Researcher: This site on the DUF3828 domain-containing protein from Parashewanella mixes aromatic rings with lysines and acidic groups, so a binder has to cover greasy surface while accommodating the charges beside it. Ours is a nanobody.

The target sequence is: MRWISIFVVFLICACSPDKESTIFNPNNPEYAAYHFLKALYIDQSVTETQKFSGHDLKQLLKHYHIASAVQRHVLNLPLHDVQLEVQEIDIDFFRKMDGEVKIRMKMTGTRNDRPWFDTRLLAVNKENNKWLVTKIIFDQR

The starting nanobody is: EVQLVESGGGLVQAGGSLRLSCVASGITISNNYMAWYRQPPGNERDWVATITTGGEYYADSVKGRFTVSRDNAKNTLYLQMNSLEPEDTATYYCWDFDNNIWGQGTLVTVSS

Backbone model:
């Protein structure tokens, strides 16, 4: 009788869903938040940032020509060497009637040559059946 | 005028392969966020794949079997579909996120 050779079954059952697809699936609201900040902090392009912006925010952004000015004046967070992480997706747990989703983005990088991190809460809504960032929520200091 | 036109759909046996094309005119897609979607008969439109300047990304159901790519010189997006299954039967659409423009679709039917 053999005892041990069947004991390794446990490893075959360990399946993990692919987490990378959540920010590249345009049906997900975090897609808009992630790519808005990527365009602003990594691509450093106001024009690219506008692609992920709702109508009113896009009109605001048209007043700016350089990404660092938007970072400073709209996000109040000038950063270099930025990494982005979806920290929390705050779906309206009372009701979904608003259609608004709030995405908490963790942002790490350097500020004045020092390590720095902060969070920003981004409101996203569908406009023309497309998830877009509509508001920057500035809820702490 | 601005449009996306899909082609390359058809009838194929399970286990077979097809390559879909999406030709853009009136816009340049080389740096755009482009995606493939599919709509199975009687169902909602499902995300299949996304291509960005930073890479290619896939729904779990097609990962390892489908490959999205583009040829910037031809202003064309591709979807290579291998190891096709009957569940892949759908109308396939290409989408330009940047411009919010859809193609009219190409039908893929996978017979068992």
């Amino acid at each position: 009788m053999r005892w041990i050779s069947i004991f390794v079954v446990f490893l075959i059952c360990a399946c993990s869903p692919d987490k990378e697809s959540t920010i590249f699936n345009p049906n997900n609201p975090e897609y808009a938040a992630y790519h808005f900040l990527k365009a602003l902090y990594i691509d450093q392009s106001v024009t690219e940032t506008q692609k992920f912006s709702g109508h009113d925010l896009k009109q605001l952004l048209k007043h700016y020509h350089i990404a660092s000015a938007v970072q400073r004046h709209v996000l109040n967070l000038p950063l270099h060497d930025v990494q982005l992480e979806v920290q929390e997706i705050d779906i309206d747990f009372f009701r979904k009637m608003d259609g608004e989703v709030k995405i908490r983005m963790k942002m790490t990088g350097t500020r004045n040559d020092r390590p720095w991190f902060d969070t920003r809460l981004l409101a996203v809504n569908k406009e023309n059946n497309k998830w877009l960032v509509t508001k920057i929520i500035f809820d702490q200091r | 005028e601005v449009q996306l036109v899909e082609s390359g759909g058809g009838l194929v046996q399970a286990g077979g392969s097809l390559r879909l094309s999406c030709v853009a005119s009136g816009i340049t897609i080389s740096n755009n966020y482009m995606a493939w979607y599919r709509q199975p008969p009687g169902n909602e439109r499902d995300w299949v794949a996304t291509i960005t300047t930073g890479g290619e990304y896939y729904a779990d159901s097609v990962k390892g079997r489908f490959t999205v790519s583009r040829d910037n010189a031809k202003n064309t997006l591709y979807l290579q579909m291998n190891s096709l299954e009957p569940e892949d039967t759908a109308t396939y659409y290409c989408w330009d996120f940047d411009n919010n423009i859809w193609g009219q679709g190409t039908l893929v039917t996978v017979s068992s």

Modeller: All structures and binding effects here are computed predictions, with no experimental measurement behind them. Numbering is sequential along each chain, not by an antibody scheme. Mutations are always in the nanobody, and each mutant is compared with the parent sequence, the best design up to that point.

Researcher: Take tryptophan in place of Tyr57, lysine in place of Phe97 and tyrosine in place of Asp98. In CDR2, Tyr57 rests on the target's Phe24. In CDR3, Phe97 lies against the target's Tyr31, Phe52 and Lys130, and Asp98 forms a salt bridge with its Lys51.

Modeller: This mutant ranks far worse, with no reliable binding pose. Adding a positive charge near two target lysines while removing a negative one may be costly, but the three effects cannot be separated.

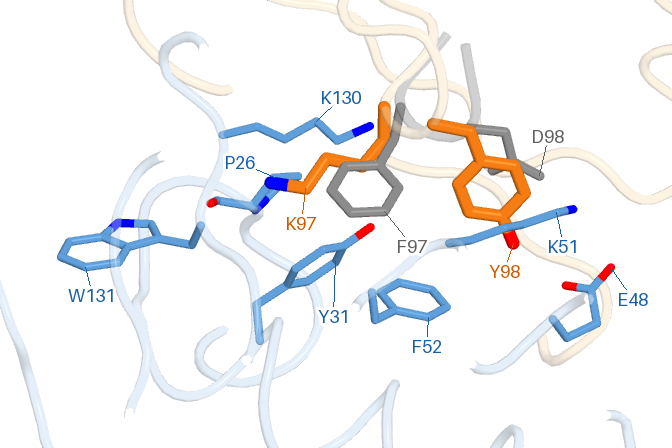
Lysine in place of Phe97 and tyrosine in place of Asp98, overlaid on the parent's pose near the target's Tyr31, Lys51, Phe52 and Lys130, with old side chains gray, new ones orange and target residues blue. Each close-up shows one of several predicted models, with close polar atoms joined by dashes; a bond that most other predictions lack is treated as absent in the text.

Researcher: What about phenylalanine in place of Tyr33, valine in place of Thr52 and glutamine in place of Phe97? Tyr33, in CDR1, touches the target's His35 and Phe52 and hydrogen-bonds to that histidine. Thr52, in CDR2, has no stable contact.

Modeller: It ranks about the same, so the parent stays. Phe33 keeps the packing without the hydrogen bond, and Val52 finds no steady partner. Gln97 gives up some packing but hydrogen-bonds to the target's Tyr31, so losses and gains may cancel.

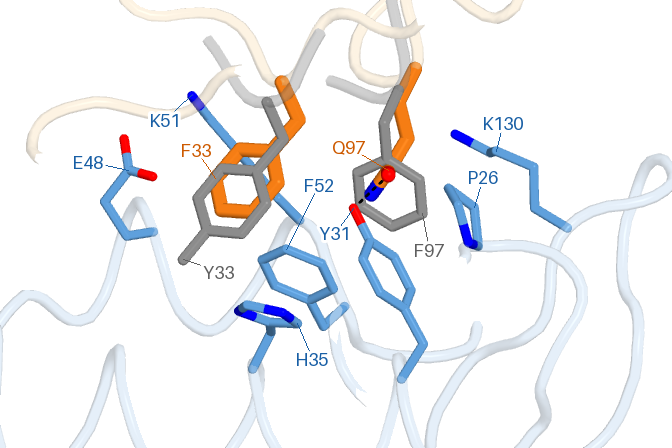
Glutamine in place of Phe97 and phenylalanine in place of Tyr33, near the target's Tyr31, His35, Phe52 and Lys130.

Researcher: And valine in place of Tyr33, aspartate in place of Tyr57 and glutamate in place of Asn100? Both tyrosines meet target rings, while Asn100 in CDR3 touches the target's Lys130 and hydrogen-bonds to its Asn128 backbone.

Modeller: The mutant is predicted to bind far worse and has no dependable pose. Losing two aromatic contacts is a plausible cause, though the glutamate could contribute.

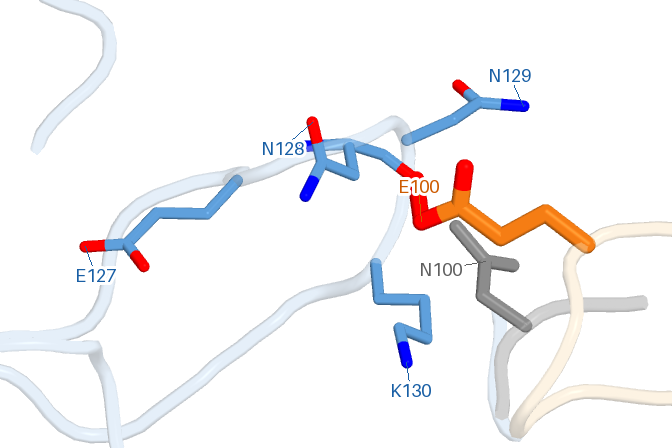
Glutamate in place of Asn100, near the target's Glu127, Asn128 and Lys130.

Researcher: Consider serine in place of Asn32, valine in place of Thr52 and leucine in place of Tyr57. Asn32, in CDR1, only grazes the target's Lys51, and Tyr57 covers its Phe24.

Modeller: That combination underperforms badly in silico, leaving the pose uncertain. Leucine is the likeliest culprit, since Tyr57 has the only substantial contact of the three.

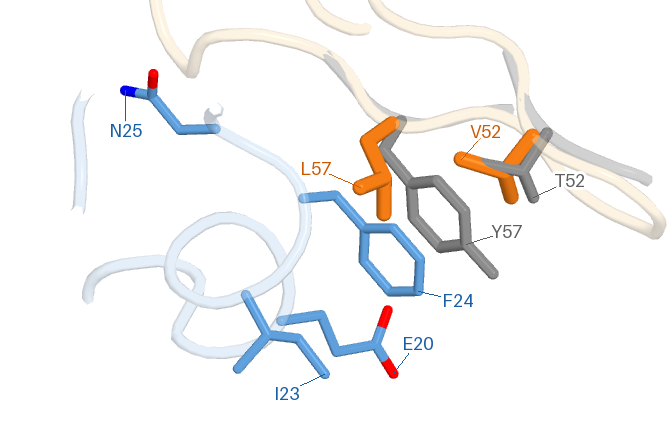
Leucine in place of Tyr57 and valine in place of Thr52, overlaid on the parent's pose near the target's Ile23 and Phe24.

Researcher: How does tryptophan in place of Tyr33 fare alone? The tyrosine sits against the target's His35 and Phe52, with a hydrogen bond to the former.

Modeller: It ranks far better and becomes the parent sequence. The hydrogen bond goes, but Trp33 reaches the target's Phe24 and Tyr31 as well as His35 and Phe52. The broader indole probably fills this aromatic cluster more completely.

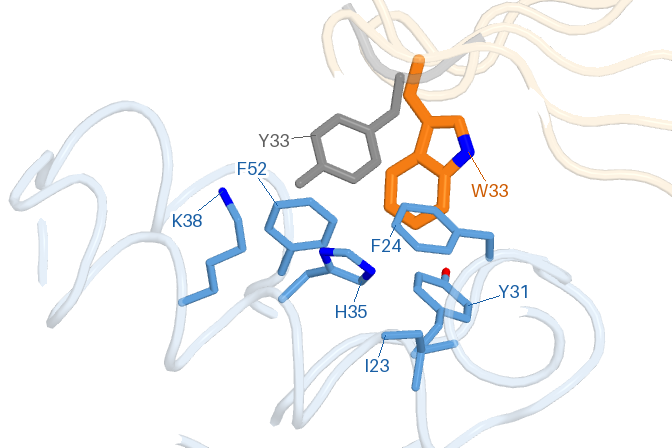
Tryptophan in place of Tyr33, near the target's Phe24, Tyr31, His35 and Phe52.

Researcher: On that parent, what does glutamine in place of Phe97 do? The phenylalanine contacts the target's Tyr31, Phe52 and Lys130, and its backbone hydrogen-bonds to that lysine.

Modeller: The ranking is essentially unchanged, and the parent is kept. Gln97 retains the backbone bond and hydrogen-bonds to the target's Tyr31, now its only packing partner. Elsewhere, the nanobody's Asn31 and Trp33 gain hydrogen bonds to the target's Lys51 and Glu48 respectively, while Trp33 and Thr50 lose hold of its Phe24. It looks like an even trade.

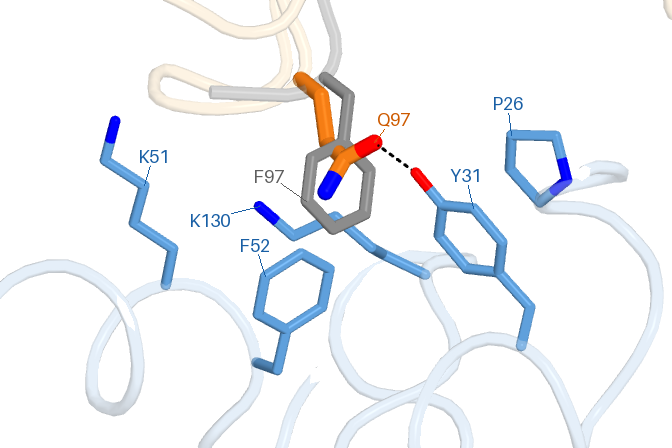
Glutamine in place of Phe97, near the target's Tyr31, Lys51, Phe52 and Lys130.

Researcher: Suppose we have asparagine in place of Trp33 and glutamate in place of Phe97. Both old rings touch the target's Tyr31 and Phe52.

Modeller: Predicted binding is much worse, and no convincing pose emerges. A small amide and a carboxylate are probably poor cover for the aromatic cluster, although either might be chiefly responsible.

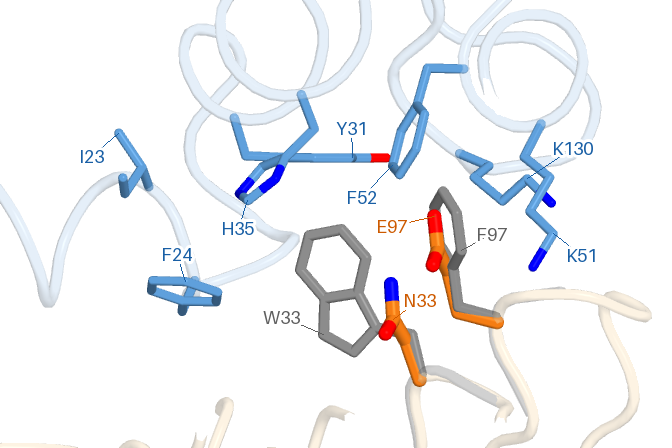
Glutamate in place of Phe97 and asparagine in place of Trp33, overlaid on the parent's pose near the target's Tyr31, His35 and Phe52.

Researcher: In CDR2, what about serine in place of Thr50, proline in place of Thr52 and asparagine in place of Tyr57? Thr50 hydrogen-bonds to the backbone of the target's Phe24, and in this parent the other two both lean on that residue.

Modeller: This one ranks far worse, without a trustworthy pose. Three contacts around one target residue change together, and proline may also distort the loop.

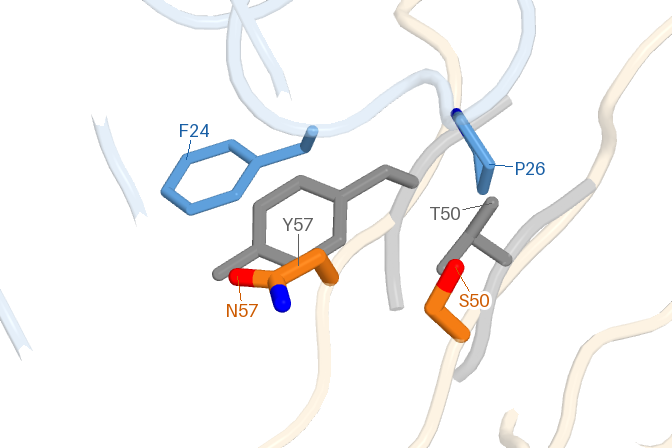
Serine in place of Thr50 and asparagine in place of Tyr57, near the target's Phe24 and Pro26.

Researcher: Take phenylalanine in place of Tyr57, aspartate in place of Trp95 and glutamine in place of Phe97. Tyr57 meets the target's Phe24, Trp95 in CDR3 its Pro26 and Lys130, and Phe97 its Tyr31, Phe52 and Lys130.

Modeller: In silico it underperforms by a wide margin, and the pose is unresolved. Glutamine alone is neutral, so I suspect the aspartate, which removes a broad nonpolar face, though Phe57 may share the blame.

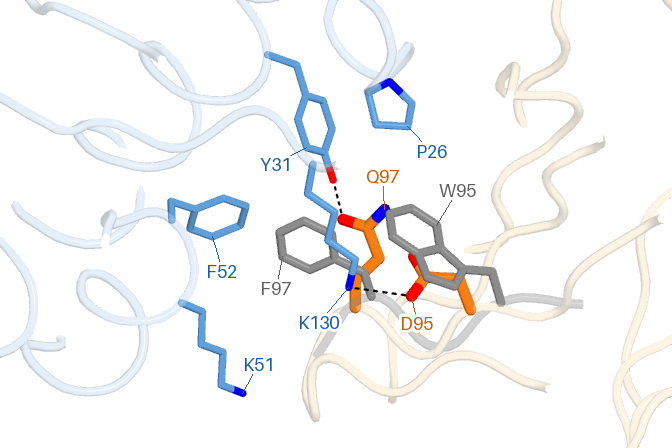
Glutamine in place of Phe97 and aspartate in place of Trp95, near the target's Pro26, Tyr31 and Lys130.

Researcher: And isoleucine in place of Thr52, phenylalanine in place of Tyr57 and tyrosine in place of Phe97? The first two flank the target's Phe24, and the third touches its Tyr31, Phe52 and Lys130.

Modeller: The mutant ranks worse. All three new residues keep the same partners, so the contacts do not explain the drop.

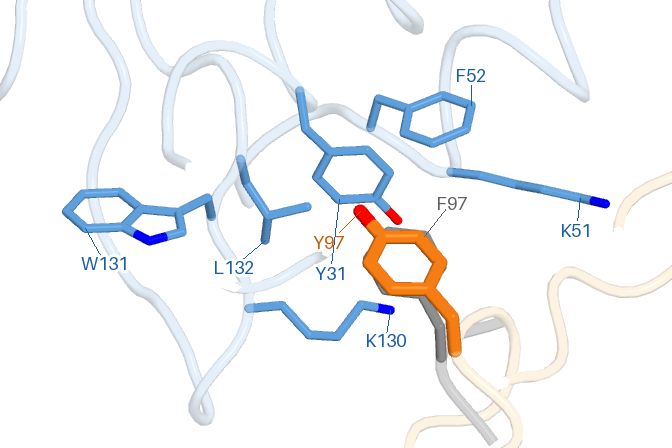
Tyrosine in place of Phe97, near the target's Tyr31, Phe52 and Lys130.

Researcher: What happens with only leucine in place of Tyr57, the ring resting on the target's Phe24?

Modeller: It is predicted to bind far worse, with no credible pose. Hydrophobic character is apparently not enough here, and a flat ring probably fits against the target's phenylalanine better than a branched chain.

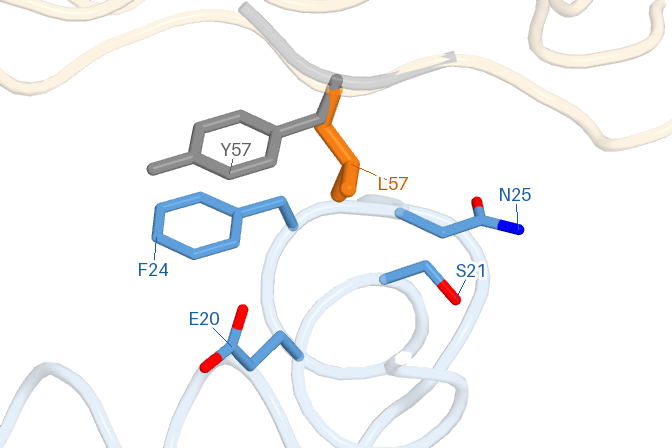
Leucine in place of Tyr57, overlaid on the parent's pose near the target's Ser21, Phe24 and Asn25.

Researcher: How about proline in place of Phe97, which has its ring against the target's Tyr31 and Phe52 and its backbone bonded to Lys130?

Modeller: The ranking is far worse, and the pose becomes unreliable. Since glutamine is tolerated, ring loss alone is an unlikely reason. Proline restricts the backbone and lacks an amide hydrogen, which could disrupt that bond.

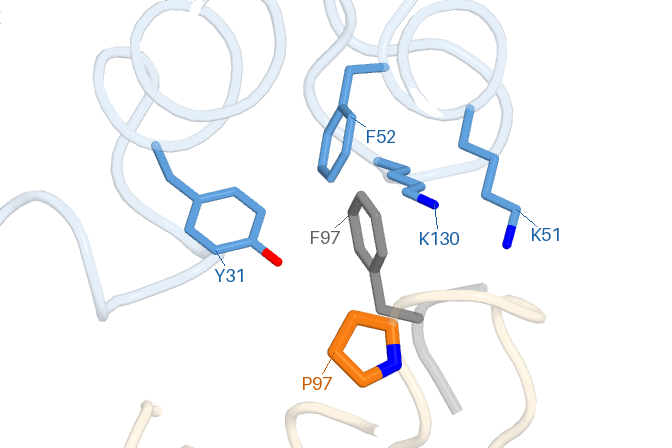
Proline in place of Phe97, near the target's Tyr31, Phe52 and Lys130.

Researcher: Consider aspartate in place of Asn32, tyrosine in place of Trp33 and glutamine in place of Phe97. Asn32 has no lasting contact, Trp33 spans the target's Phe24, Tyr31, His35 and Phe52, and Phe97 meets its Tyr31, Phe52 and Lys130.

Modeller: This mutant outperforms the parent in silico, and all three mutations carry forward. Asp32 forms a salt bridge with the target's Lys51. Tyr33 packs against its Tyr31, His35 and Phe52 and regains the histidine hydrogen bond. Gln97 touches the target's Tyr31 and Phe52, hydrogen-bonds to Tyr31 and the Lys51 backbone, and keeps its backbone bond to Lys130. The nanobody's Tyr37 loses contact with the target's Asn27. The richer polar network may explain the gain, but no single mutation can be credited.

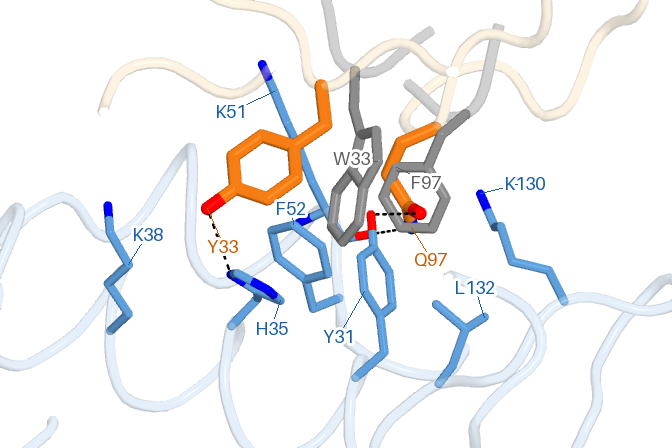
Glutamine in place of Phe97 and tyrosine in place of Trp33, near the target's Tyr31, His35, Lys51 and Phe52.

Researcher: What about threonine in place of Glu56 and histidine in place of Tyr57? Glu56, in CDR2, has no steady partner, and Tyr57 lies on the target's Phe24.

Modeller: The pair ranks better, giving a new parent sequence. His57 still lies on that phenylalanine, Thr56 makes no stable contact, and the Asp32 salt bridge disappears. Histidine preserves a flat ring, but the contacts leave the improvement unexplained.

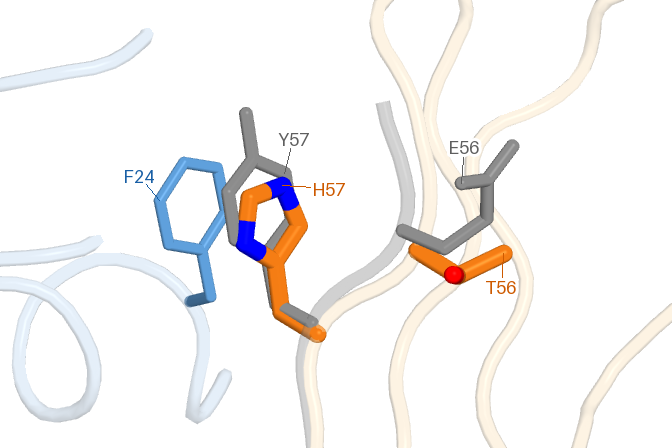
Histidine in place of Tyr57 and threonine in place of Glu56, near the target's Phe24.

Researcher: And lysine in place of Ser30, a CDR1 residue with no persistent target contact?

Modeller: Predicted binding is about the same, so the serine stays. The lysine also finds no partner, probably because it lies outside the interface.

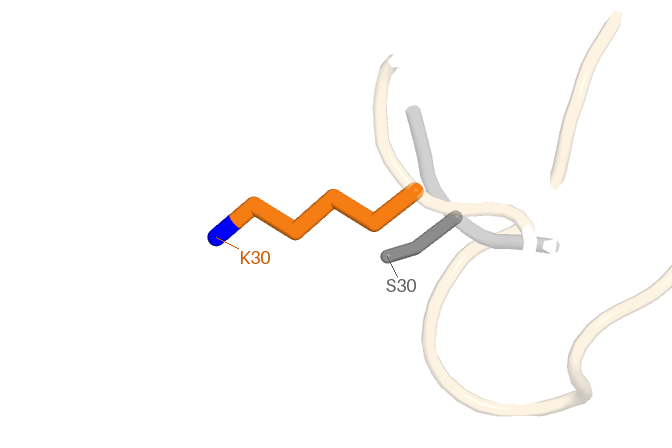
Lysine in place of Ser30, with no target residue close enough to be drawn.

Researcher: Take arginine in place of Thr50, leucine in place of Gln97 and tryptophan in place of Asn100. The old side chains hydrogen-bond to the target's backbone at Phe24, Lys51 and Asn128, respectively.

Modeller: It underperforms severely in silico, with no well-defined pose. Those bonds are all put at risk, and the bulky arginine and tryptophan may crowd the interface. Their individual costs are unknown.

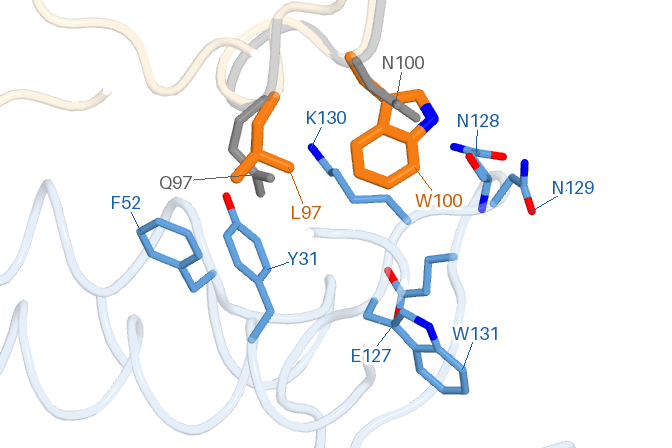
Tryptophan in place of Asn100 and leucine in place of Gln97, overlaid on the parent's pose near the target's Tyr31, Phe52, Asn128 and Lys130.

Researcher: What does isoleucine in place of Asp98 do? The aspartate lies against the target's Lys51 in a salt bridge.

Modeller: That mutant ranks far worse and yields no reliable pose. Isoleucine cannot pair with the lysine's charge, which suggests the salt bridge helps anchor CDR3.

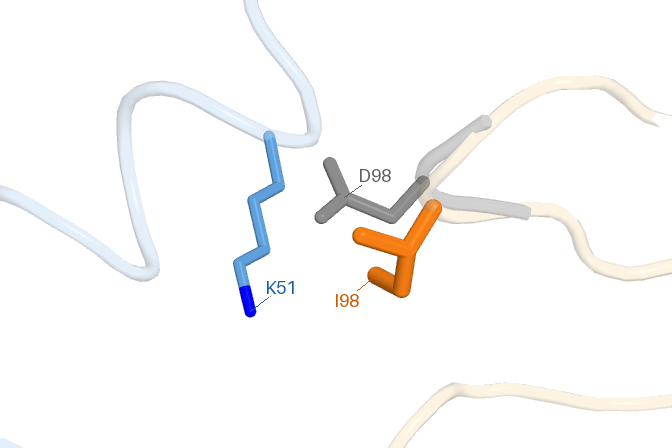
Isoleucine in place of Asp98, overlaid on the parent's pose near the target's Lys51.

Researcher: Which design comes out best overall?

Modeller: The one with aspartate in place of Asn32, threonine in place of Glu56, histidine in place of Tyr57 and glutamine in place of Phe97. It ranks far better than the start, and its interface is confidently predicted.

Its sequence is: EVQLVESGGGLVQAGGSLRLSCVASGITISNDYMAWYRQPPGNERDWVATITTGGTHYADSVKGRFTVSRDNAKNTLYLQMNSLEPEDTATYYCWDQDNNIWGQGTLVTVSS

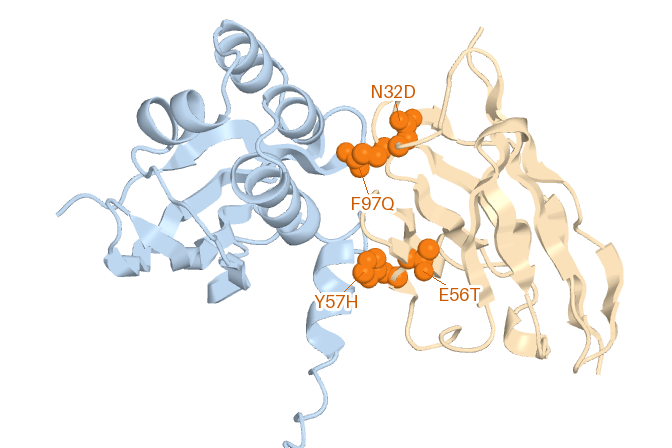
The whole final complex, with the target pale blue, the nanobody pale orange and side chains that differ from the start as orange spheres.

Researcher: So what does this target want from a binder?

Modeller: The predictions favor aromatic cover edged with polar contacts. Binder position 33 suits a large ring against the target's Tyr31, His35 and Phe52, with tryptophan or tyrosine depending on its neighbors. Position 57 suits tyrosine or histidine against the target's Phe24. Position 97 accepts phenylalanine or glutamine, with a backbone able to bond to the target's Lys130, and position 98 favors aspartate opposite its Lys51.

The best design also keeps framework Trp47 against the target's Phe24, Asn25 and Pro26, framework Tyr37 against its Asn27, Trp95 against its Pro26 and Lys130, and backbone-directed hydrogen bonds from Thr50 and Asn100, though none of these is changed in isolation. The predictions argue most directly against leucine at 57, proline at 97 and isoleucine at 98, and, from combined mutations only, against shrinking the rings at 33 and 95 to small side chains.